# Reviewing a nanobody against a Streptomyces primase/polymerase domain protein

The target is a Streptomyces protein annotated as containing a bifunctional DNA primase/polymerase N-terminal domain, and the sequence here may be just one domain of it.

Target sequence: MLPAAQLASRPLNVKVGADFDIVVLPEEQARKAVDALAHCRPHPIGAAMARRSEWVLFLPPGSGLGAQWPTPARHFDSGTLQVPPLLTVCEEPRWVRLGNTVHGGRAYTAPLVLHPLLPLLG

The binder is a nanobody of 118 residues, starting from: QVQLVESGGGLVQAGGSLRLSCVVSGSISSIYVMGWYRQAPGKQRELVAAIDNDGNTVYVDSVKGRFTISKDNAKKTVYLQMNSLKPEDTADYFCNLQSYGYRRINVWGQGTQVTVSS

Folding the sequences together gives this model.
């Protein structure tokens, strides 16, 4: 799903909760999470796009885990998300992490790593 | 300021190989996506391949198995190894860098021409 959207010629509207859930966090917190996990292989933070000073992280479906996500992070398992292509003329939204699994990378963010990390970032 | 300089284009016979280089000058964040794009005469610029800071890659179907994008962080360089070249690969090839954060960067290089003869 995500690679097809990245390769598309136009933005695509994709259903949240089917092939993936999302977590939306402020850009600064998202960058701290990426930096804090820089030594992990594969990197636990997967595909991400940025808009309006927030990052949208893509997680496996069902990543609510029965637990509330710590503010300011917000988890969504329903709705529609507009996802940009890699070649875009718009400043937002845009991809900041590709999340490709072809070379052993991680397409989706690991919820069991991200969720407990967020309170520790501040 | 960030600048991209491509090199490595040229004339090659079908079946041949070329390696394109894109050297990044200036200071960039650790959060970026770089890519190679191409534009043939009379056509729209299209994605060829992209790579992010962690080395994750994406390729369009027409180049999978023939082209490889890679990077050398020490040299601040992104490469496109193009094997089994076809006349349909003839185009101007452009390097792009997009980063997001305190500085929102979307920078293109000047391009390098690849011509594949029959």
């Amino acid at each position: 799903m995500l690679p097809a959207a990245q390769l598309a010629s136009r933005p695509l509207n994709v259903k949240v909760g089917a092939d993936f859930d999302i977590v939306v966090l402020p850009e600064e917190q998202a960058r701290k999470a990426v930096d804090a996990l820089a030594h992990c292989r594969p990197h636990p933070i997967g595909a991400a796009m940025a808009r309006r000073s927030e990052w949208v992280l893509f997680l496996p479906p069902g990543s609510g885990l029965g637990a509330q996500w710590p503010t300011p992070a917000r988890h969504f398992d329903s709705g529609t998300l507009q996802v940009p292509p890699l070649l875009t003329v718009c400043e937002e939204p845009r991809w900041v992490r590709l999340g490709n699994t072809v070379h052993g990378g991680r397409a989706y963010t690991a919820p069991l790593v991200l969720h407990p990390l967020l309170p520790l970032l501040g | 300021q960030v600048q991209l300089v491509e090199s490595g284009g040229g004339l090659v016979q079908a079946g041949g190989s070329l390696r394109l280089s894109c050297v990044v000058s200036g200071s960039i964040s650790s959060i970026y996506v770089m890519g190679w794009y191409r534009q043939a005469p009379g056509k729209q610029r299209e994605l060829v391949a992209a790579i992010d800071n962690d080395g994750n890659t994406v390729y369009v179907d027409s180049v999978k198995g023939r082209f490889t994008i890679s990077k050398d962080n020490a040299k601040k360089t992104v490469y496109l190894q193009m094997n089994s070249l076809k006349p349909e690969d003839t185009a101007d090839y452009f390097c792009n860098l997009q980063s997001y954060g305190y500085r929102r960067i979307n920078v293109w290089g000047q391009g390098t021409q690849v011509t594949v003869s029959s």

The site centres on the target's R94 to R97 strand and the loops on either side, which carry L86, L87, E91, E92, L98 and N100. Helices bearing L7 and R31 border it. Numbering is sequential along each chain and follows no antibody scheme, and every swap is in the binder. Nothing has been tested at the bench: all structures and binding effects are model predictions.

## 1. Position 98

The first step swaps Q to K at position 98, in CDR3, where glutamine hydrogen bonds to the backbone of target L86. The swap is predicted to be harmless but no help, so the starting design remains the running best. Lysine only grazes L86, and binder R104 now sits near the like-charged target R94.

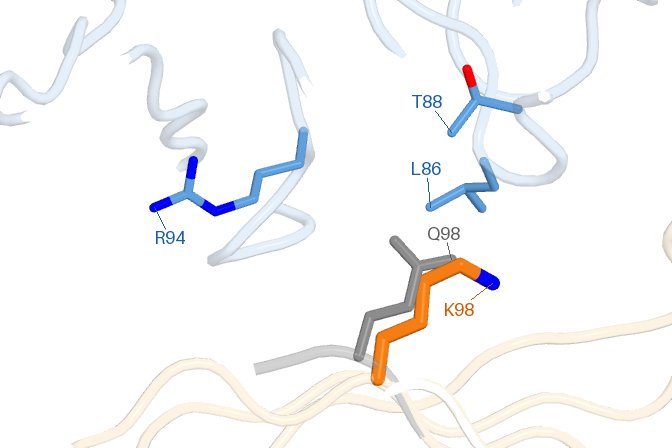
Q to K at position 98 near target L86, T88 and R94, with the old side chain gray, the new one orange and target residues blue. In every panel, a dashed line is a polar contact in that particular model; a bond that most other predictions lack is treated as absent in the text.

## 2. Position 33

Next comes V to I at position 33, in CDR1, where valine rests against target V96 and L98. Computed binding goes up, and I33 joins the running best. Isoleucine keeps those contacts and also reaches target L86 and W95, though binder V58 loses touch with target L98. The extra carbon probably fills this hydrophobic patch more completely.

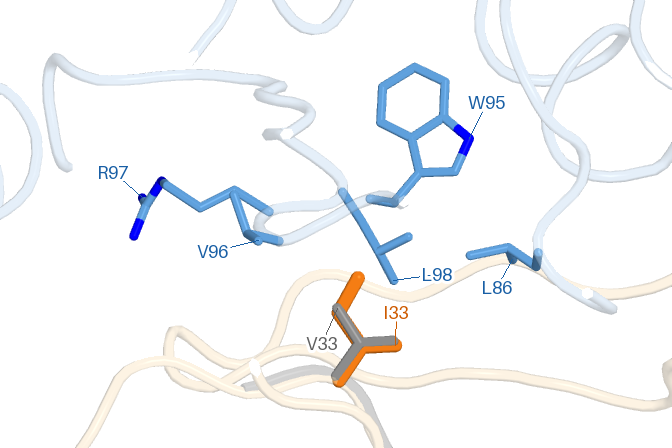
V to I at position 33, with target L86, W95, V96 and L98.

## 3. Position 54

This step tries D to R at position 54, in CDR2, whose aspartate forms a salt bridge with target R97. The result is a large predicted loss, and the swap is dropped. No reliable binding arrangement emerges. Replacing an attraction to R97 with a like charge may be more than this version of the binder can absorb.

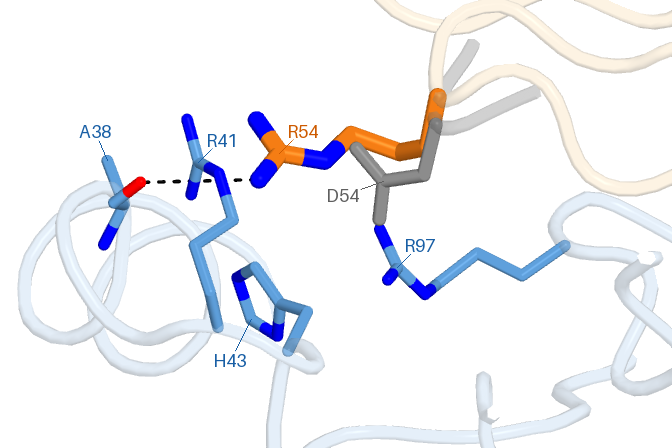
D to R at position 54, with target A38, R41, H43 and R97.

## 4. Position 33

The swap is I to Y at position 33, where isoleucine contacts target L86, W95, V96 and L98. It is predicted to be very damaging, so I33 stays. Tyrosine hydrogen bonds to the L86 backbone but gives up V96 and L98. Binder I31 loses target W55 and V96, and binder Q98 loses its own bond to L86. The ring seems too bulky for a space that isoleucine fits.

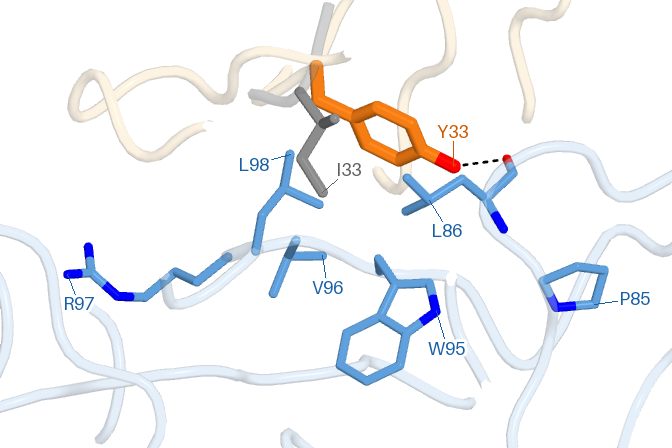
I to Y at position 33, with target L86, W95, V96 and L98.

## 5. Position 98

With I33 in place, the step is again Q to K at position 98, replacing the glutamine bonded to the target L86 backbone. This time there is a predicted gain, and K98 is carried forward. Lysine keeps the backbone bond, and binder N106 gains a hydrogen bond to target E91, although binder R104 again nears target R94. Only position 33 differs from step 1, so isoleucine may seat the binder in a way that lets lysine contribute.

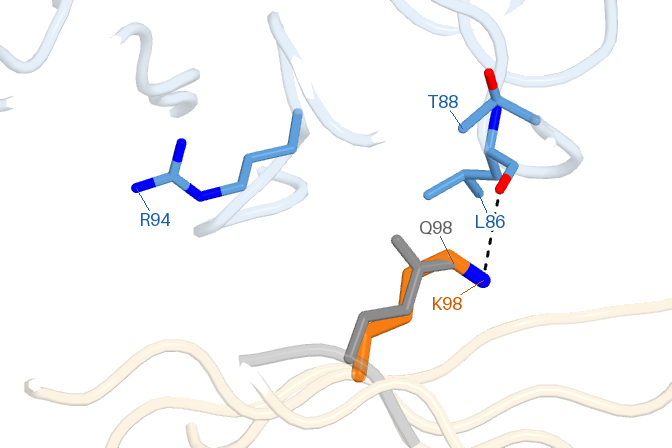
Q to K at position 98, with target L86, T88 and R94.

## 6. Positions 31, 56 and 105

Three swaps come together: I to L at position 31, N to D at position 56 and I to E at position 105. Binder I31 touches target R31 and W55, N56 lies along target G99 to T101, and I105 has no lasting contact. The set is predicted to be tolerated, without benefit, and is not kept. L31 trades target R31 for V96, D56 bonds to the target N100 backbone, and E105 makes a backbone hydrogen bond with target R94. Binder N106 loses its bond to target E91, so gains and losses may cancel.

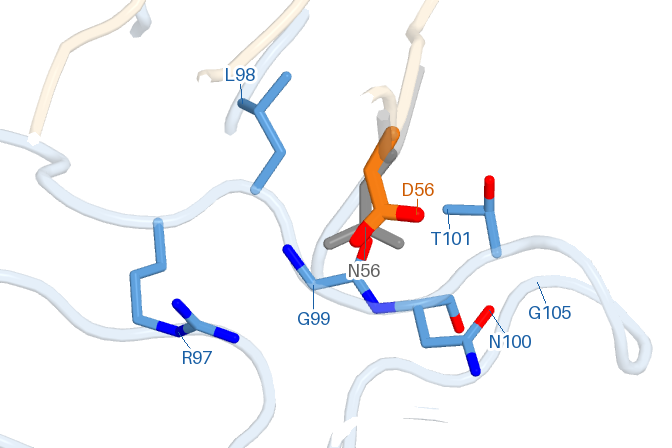
N to D at position 56, one of this step's swaps, with target G99, N100 and T101.

## 7. Position 56

Here N to D at position 56 is made alone, where asparagine meets target G99, N100 and T101. Computed binding holds level, and the running best is unchanged. Aspartate keeps G99 and N100 but not T101. Its similar shape probably lets it occupy much the same space.

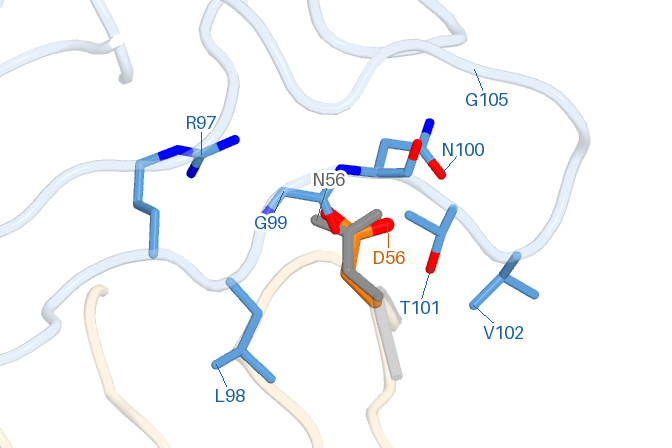
N to D at position 56, with target G99, N100, T101 and V102.

## 8. Positions 50, 54 and 100

This step combines A to S at position 50, D to E at position 54 and Y to S at position 100. Binder A50 brushes target L86 and L98, and D54 pairs with target R97. Binder Y100 contacts target E91, R94 and V96, with hydrogen bonds to E91 and, from its backbone, to target R31.

Computed binding goes down sharply, and none is kept. S50 remains marginal, E54 exchanges the salt bridge for contact with target H43, and S100 makes only a hydrogen bond to target R94. Losing the ring and losing the salt bridge are both plausible causes, and they cannot be separated here.

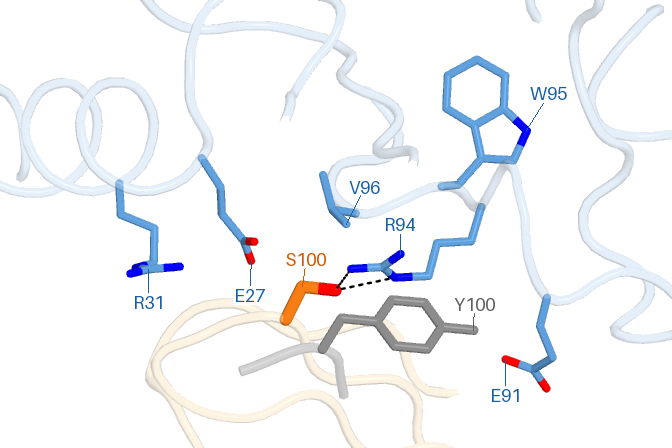
Y to S at position 100, one of this step's swaps, with target R31, E91, R94 and V96.

## 9. Positions 54 and 56

The swaps are D to R at position 54 and N to D at position 56, replacing the partner of target R97 and the asparagine along target G99 to T101. The pair is predicted to be advantageous and enters the running best. R54 lies against target H43 and hydrogen bonds to the backbones of target H43 and R106, while D56 bonds to the target G99 backbone.

Neither swap gave a predicted gain alone. D56 restores the negative charge that the loop gives up, which may make arginine acceptable near target R97. However, K98 has also arrived since step 3 and could play a part.

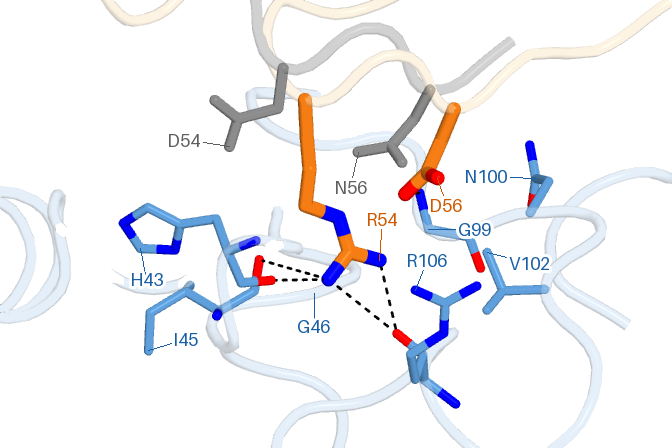
D to R at position 54 and N to D at position 56, with target H43, G99, N100 and R106.

## 10. Positions 53, 58 and 59

CDR2 takes N to A at position 53, V to N at position 58 and Y to V at position 59. Binder N53 hydrogen bonds to target R97, V58 touches target P3 and L7, and Y59 skims L7. Together they are predicted to be helpful, and all become part of the running best.

N58 hydrogen bonds to target Q6 and the P3 backbone while still touching L7. A53 has no lasting contact and V59 remains peripheral. Binder D52 gains contact with target R97, and K98 with target E91. The new bonds from N58 are an appealing explanation, but this step does not isolate them.

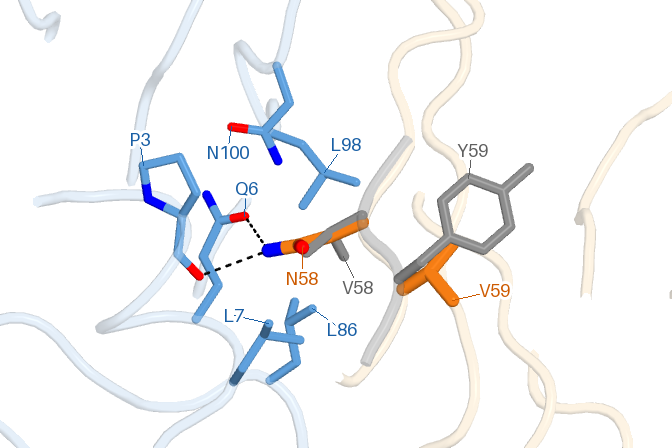
V to N at position 58 and Y to V at position 59, with target P3, Q6 and L7.

## 11. Position 52

The swap is D to L at position 52, where aspartate sits against target R97 and L98 and hydrogen bonds to the L98 backbone. It is predicted to be severely harmful, and D52 stays. The model cannot place this variant with confidence. Leucine is similar in size but its side chain cannot hydrogen bond, so it probably leaves the target backbone without a partner.

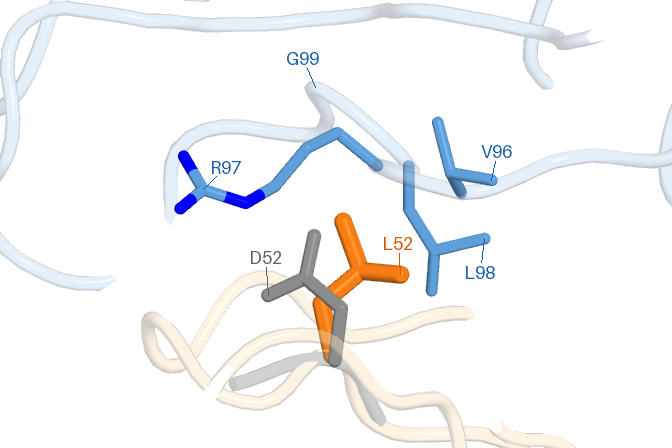
D to L at position 52, laid onto the earlier design's pose, with target V96, R97 and L98.

## 12. Positions 50, 52 and 98

This step makes A to I at position 50, D to Y at position 52 and K to R at position 98. Binder A50 lightly touches target L86 and L98, D52 holds the target L98 backbone, and K98 now forms a salt bridge with target E91. A large predicted loss follows, leaving the running best as it was. Again there is no dependable complex to inspect. Removing D52 could be enough, given step 11, but the other larger side chains may add crowding.

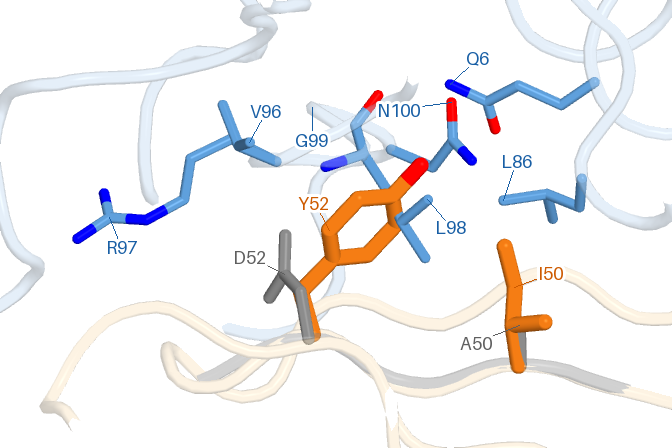
D to Y at position 52 and A to I at position 50, laid onto the earlier design's pose, with target L86, R97 and L98.

## 13. Position 30

In CDR1, the swap is S to T at position 30, which only just reaches target D35. Computed binding is essentially unchanged, and serine is retained. Threonine makes the same faint contact, so its added methyl group apparently matters little at this edge.

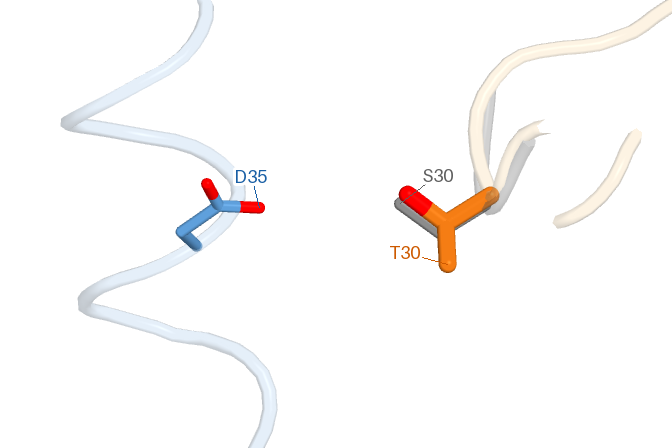
S to T at position 30, with target D35.

## 14. Position 56

Next is D to T at position 56, where aspartate lies against target G99 and N100. Computed binding goes down steeply, so D56 remains. The variant yields no trustworthy pose. As in step 3, binder R54 is present without D56, which supports the idea that it needs an acidic neighbour. Threonine's branching could also fit poorly.

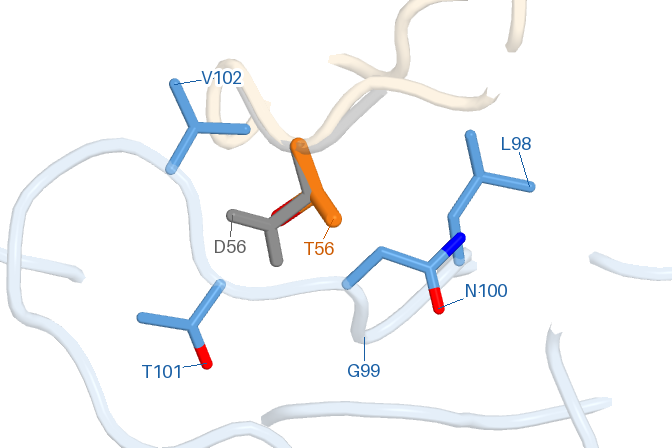
D to T at position 56, laid onto the earlier design's pose, with target G99, N100 and T101.

## 15. Position 58

The swap is N to G at position 58, whose asparagine bonds to target Q6 and the P3 backbone and touches L7. This is predicted to be highly damaging and is discarded. Glycine makes only glancing contact with target L7 and L98. The lost bonds, lost packing and added backbone flexibility probably all contribute.

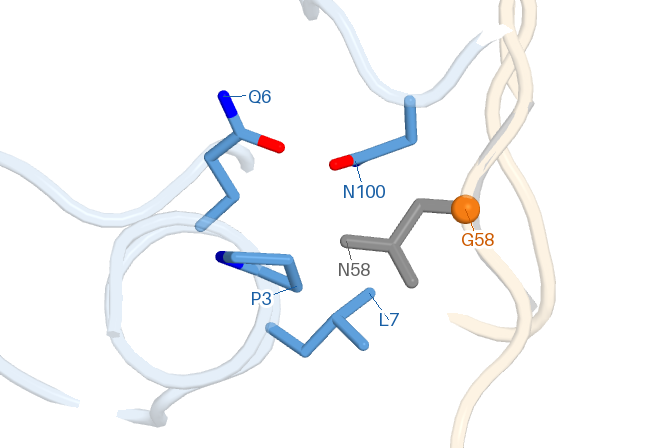
N to G at position 58, with target P3, Q6 and L7.

## 16. Positions 56 and 58

This step pairs D to I at position 56 with N to T at position 58. Binder D56 meets target G99 and N100, and N58 engages target P3, Q6 and L7. The predicted loss is large, and neither is adopted. The binder docks differently, with I56 against target P3 and L7 and T58 against L7. Removing both polar contacts may unseat CDR2, though neither swap can be blamed alone.

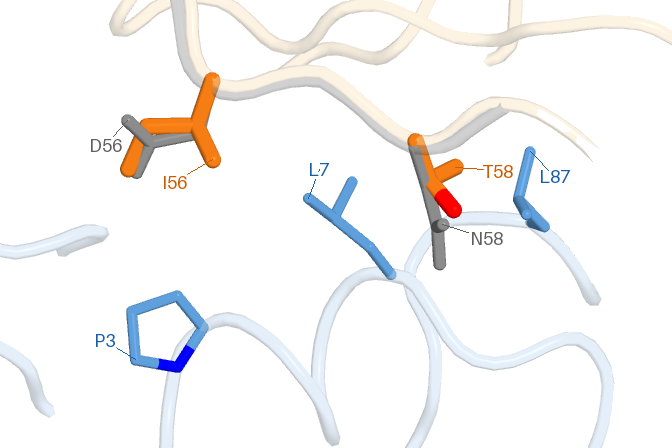
N to T at position 58 and D to I at position 56, with the old binder laid onto the new pose and target P3, L7 and L87.

## 17. Position 101

In CDR3, the swap is G to K at position 101, whose backbone hydrogen bonds to target R31. It is predicted to be harmful, so glycine stays. The bond survives, and the contacts do not explain the result. Lysine may restrict the loop or place unwelcome positive charge near target R31.

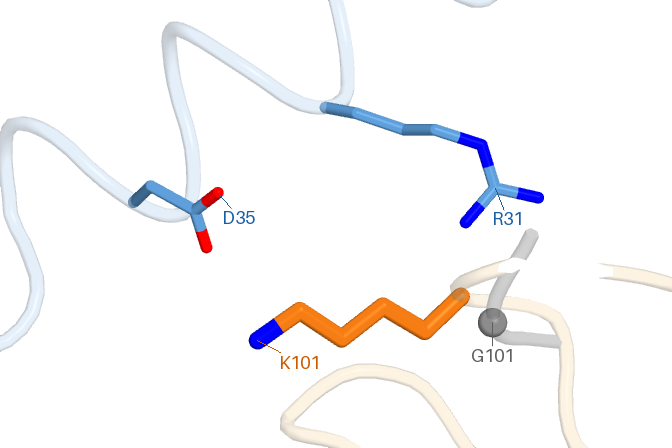
G to K at position 101, with target R31 and D35.

## 18. Positions 54 and 58

The swaps are R to D at position 54 and N to I at position 58. Binder R54 bonds to the backbones of target H43, I45 and R106, and N58 to target P3 and Q6. Computed binding goes down, and the running best stands. D54 recovers the salt bridge with target R97, and I58 touches target P3, Q6 and L7. Both positions lose their former hydrogen bonds, however, and binder T57 loses its backbone bond to target N100. The salt bridge and packing seem not to compensate.

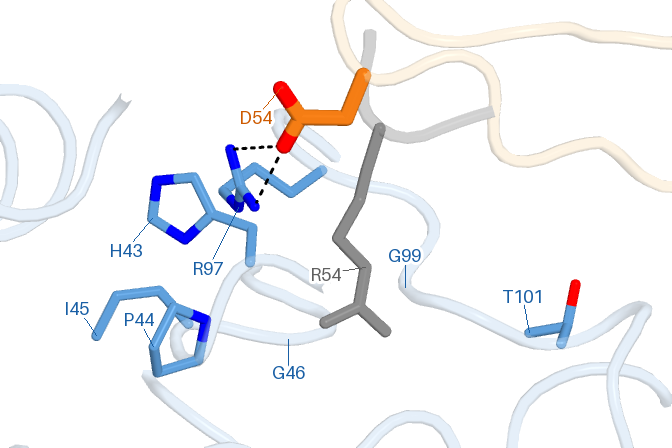
R to D at position 54, one of this step's swaps, with target H43, I45 and R97.

## What this target wants from a binder

The best design overall comes from step 10 and shows a large predicted gain over the start, with a confidently modelled interface. It carries I33, A53, R54, D56, N58, V59 and K98.

Final sequence: QVQLVESGGGLVQAGGSLRLSCVVSGSISSIYIMGWYRQAPGKQRELVAAIDARGDTNVVDSVKGRFTISKDNAKKTVYLQMNSLKPEDTADYFCNLKSYGYRRINVWGQGTQVTVSS

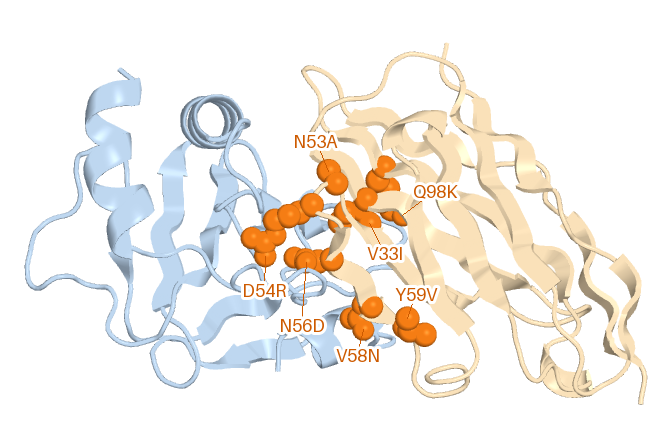
The whole final complex, with the target pale blue, the binder pale orange and side chains that differ from the start as orange spheres.

The predictions favor a closely fitted hydrophobic centre, with isoleucine at binder position 33 against target L86, W95, V96 and L98. Binder I31 and Y100 also cover target V96, while framework Y37 and L47 meet target L87 and L86.

Around that centre, they favor polar CDR2 side chains that reach the target backbone: D52 for target L98, R54 for the H43 loop, and N58 for P3 and the nearby Q6 side chain. R54 is favored only with D56 alongside it. In CDR3, lysine at position 98 is favored once I33 is present, and it ends up paired with target E91. Glycine is preferred to lysine at position 101.

The predictions argue against tyrosine at binder position 33, replacing D52 with a hydrophobic residue, removing the acid at 56 while keeping R54, and stripping the side chain from 58. They also favor retesting a swap after its surroundings change, since both K98 and R54 fare differently in different backgrounds.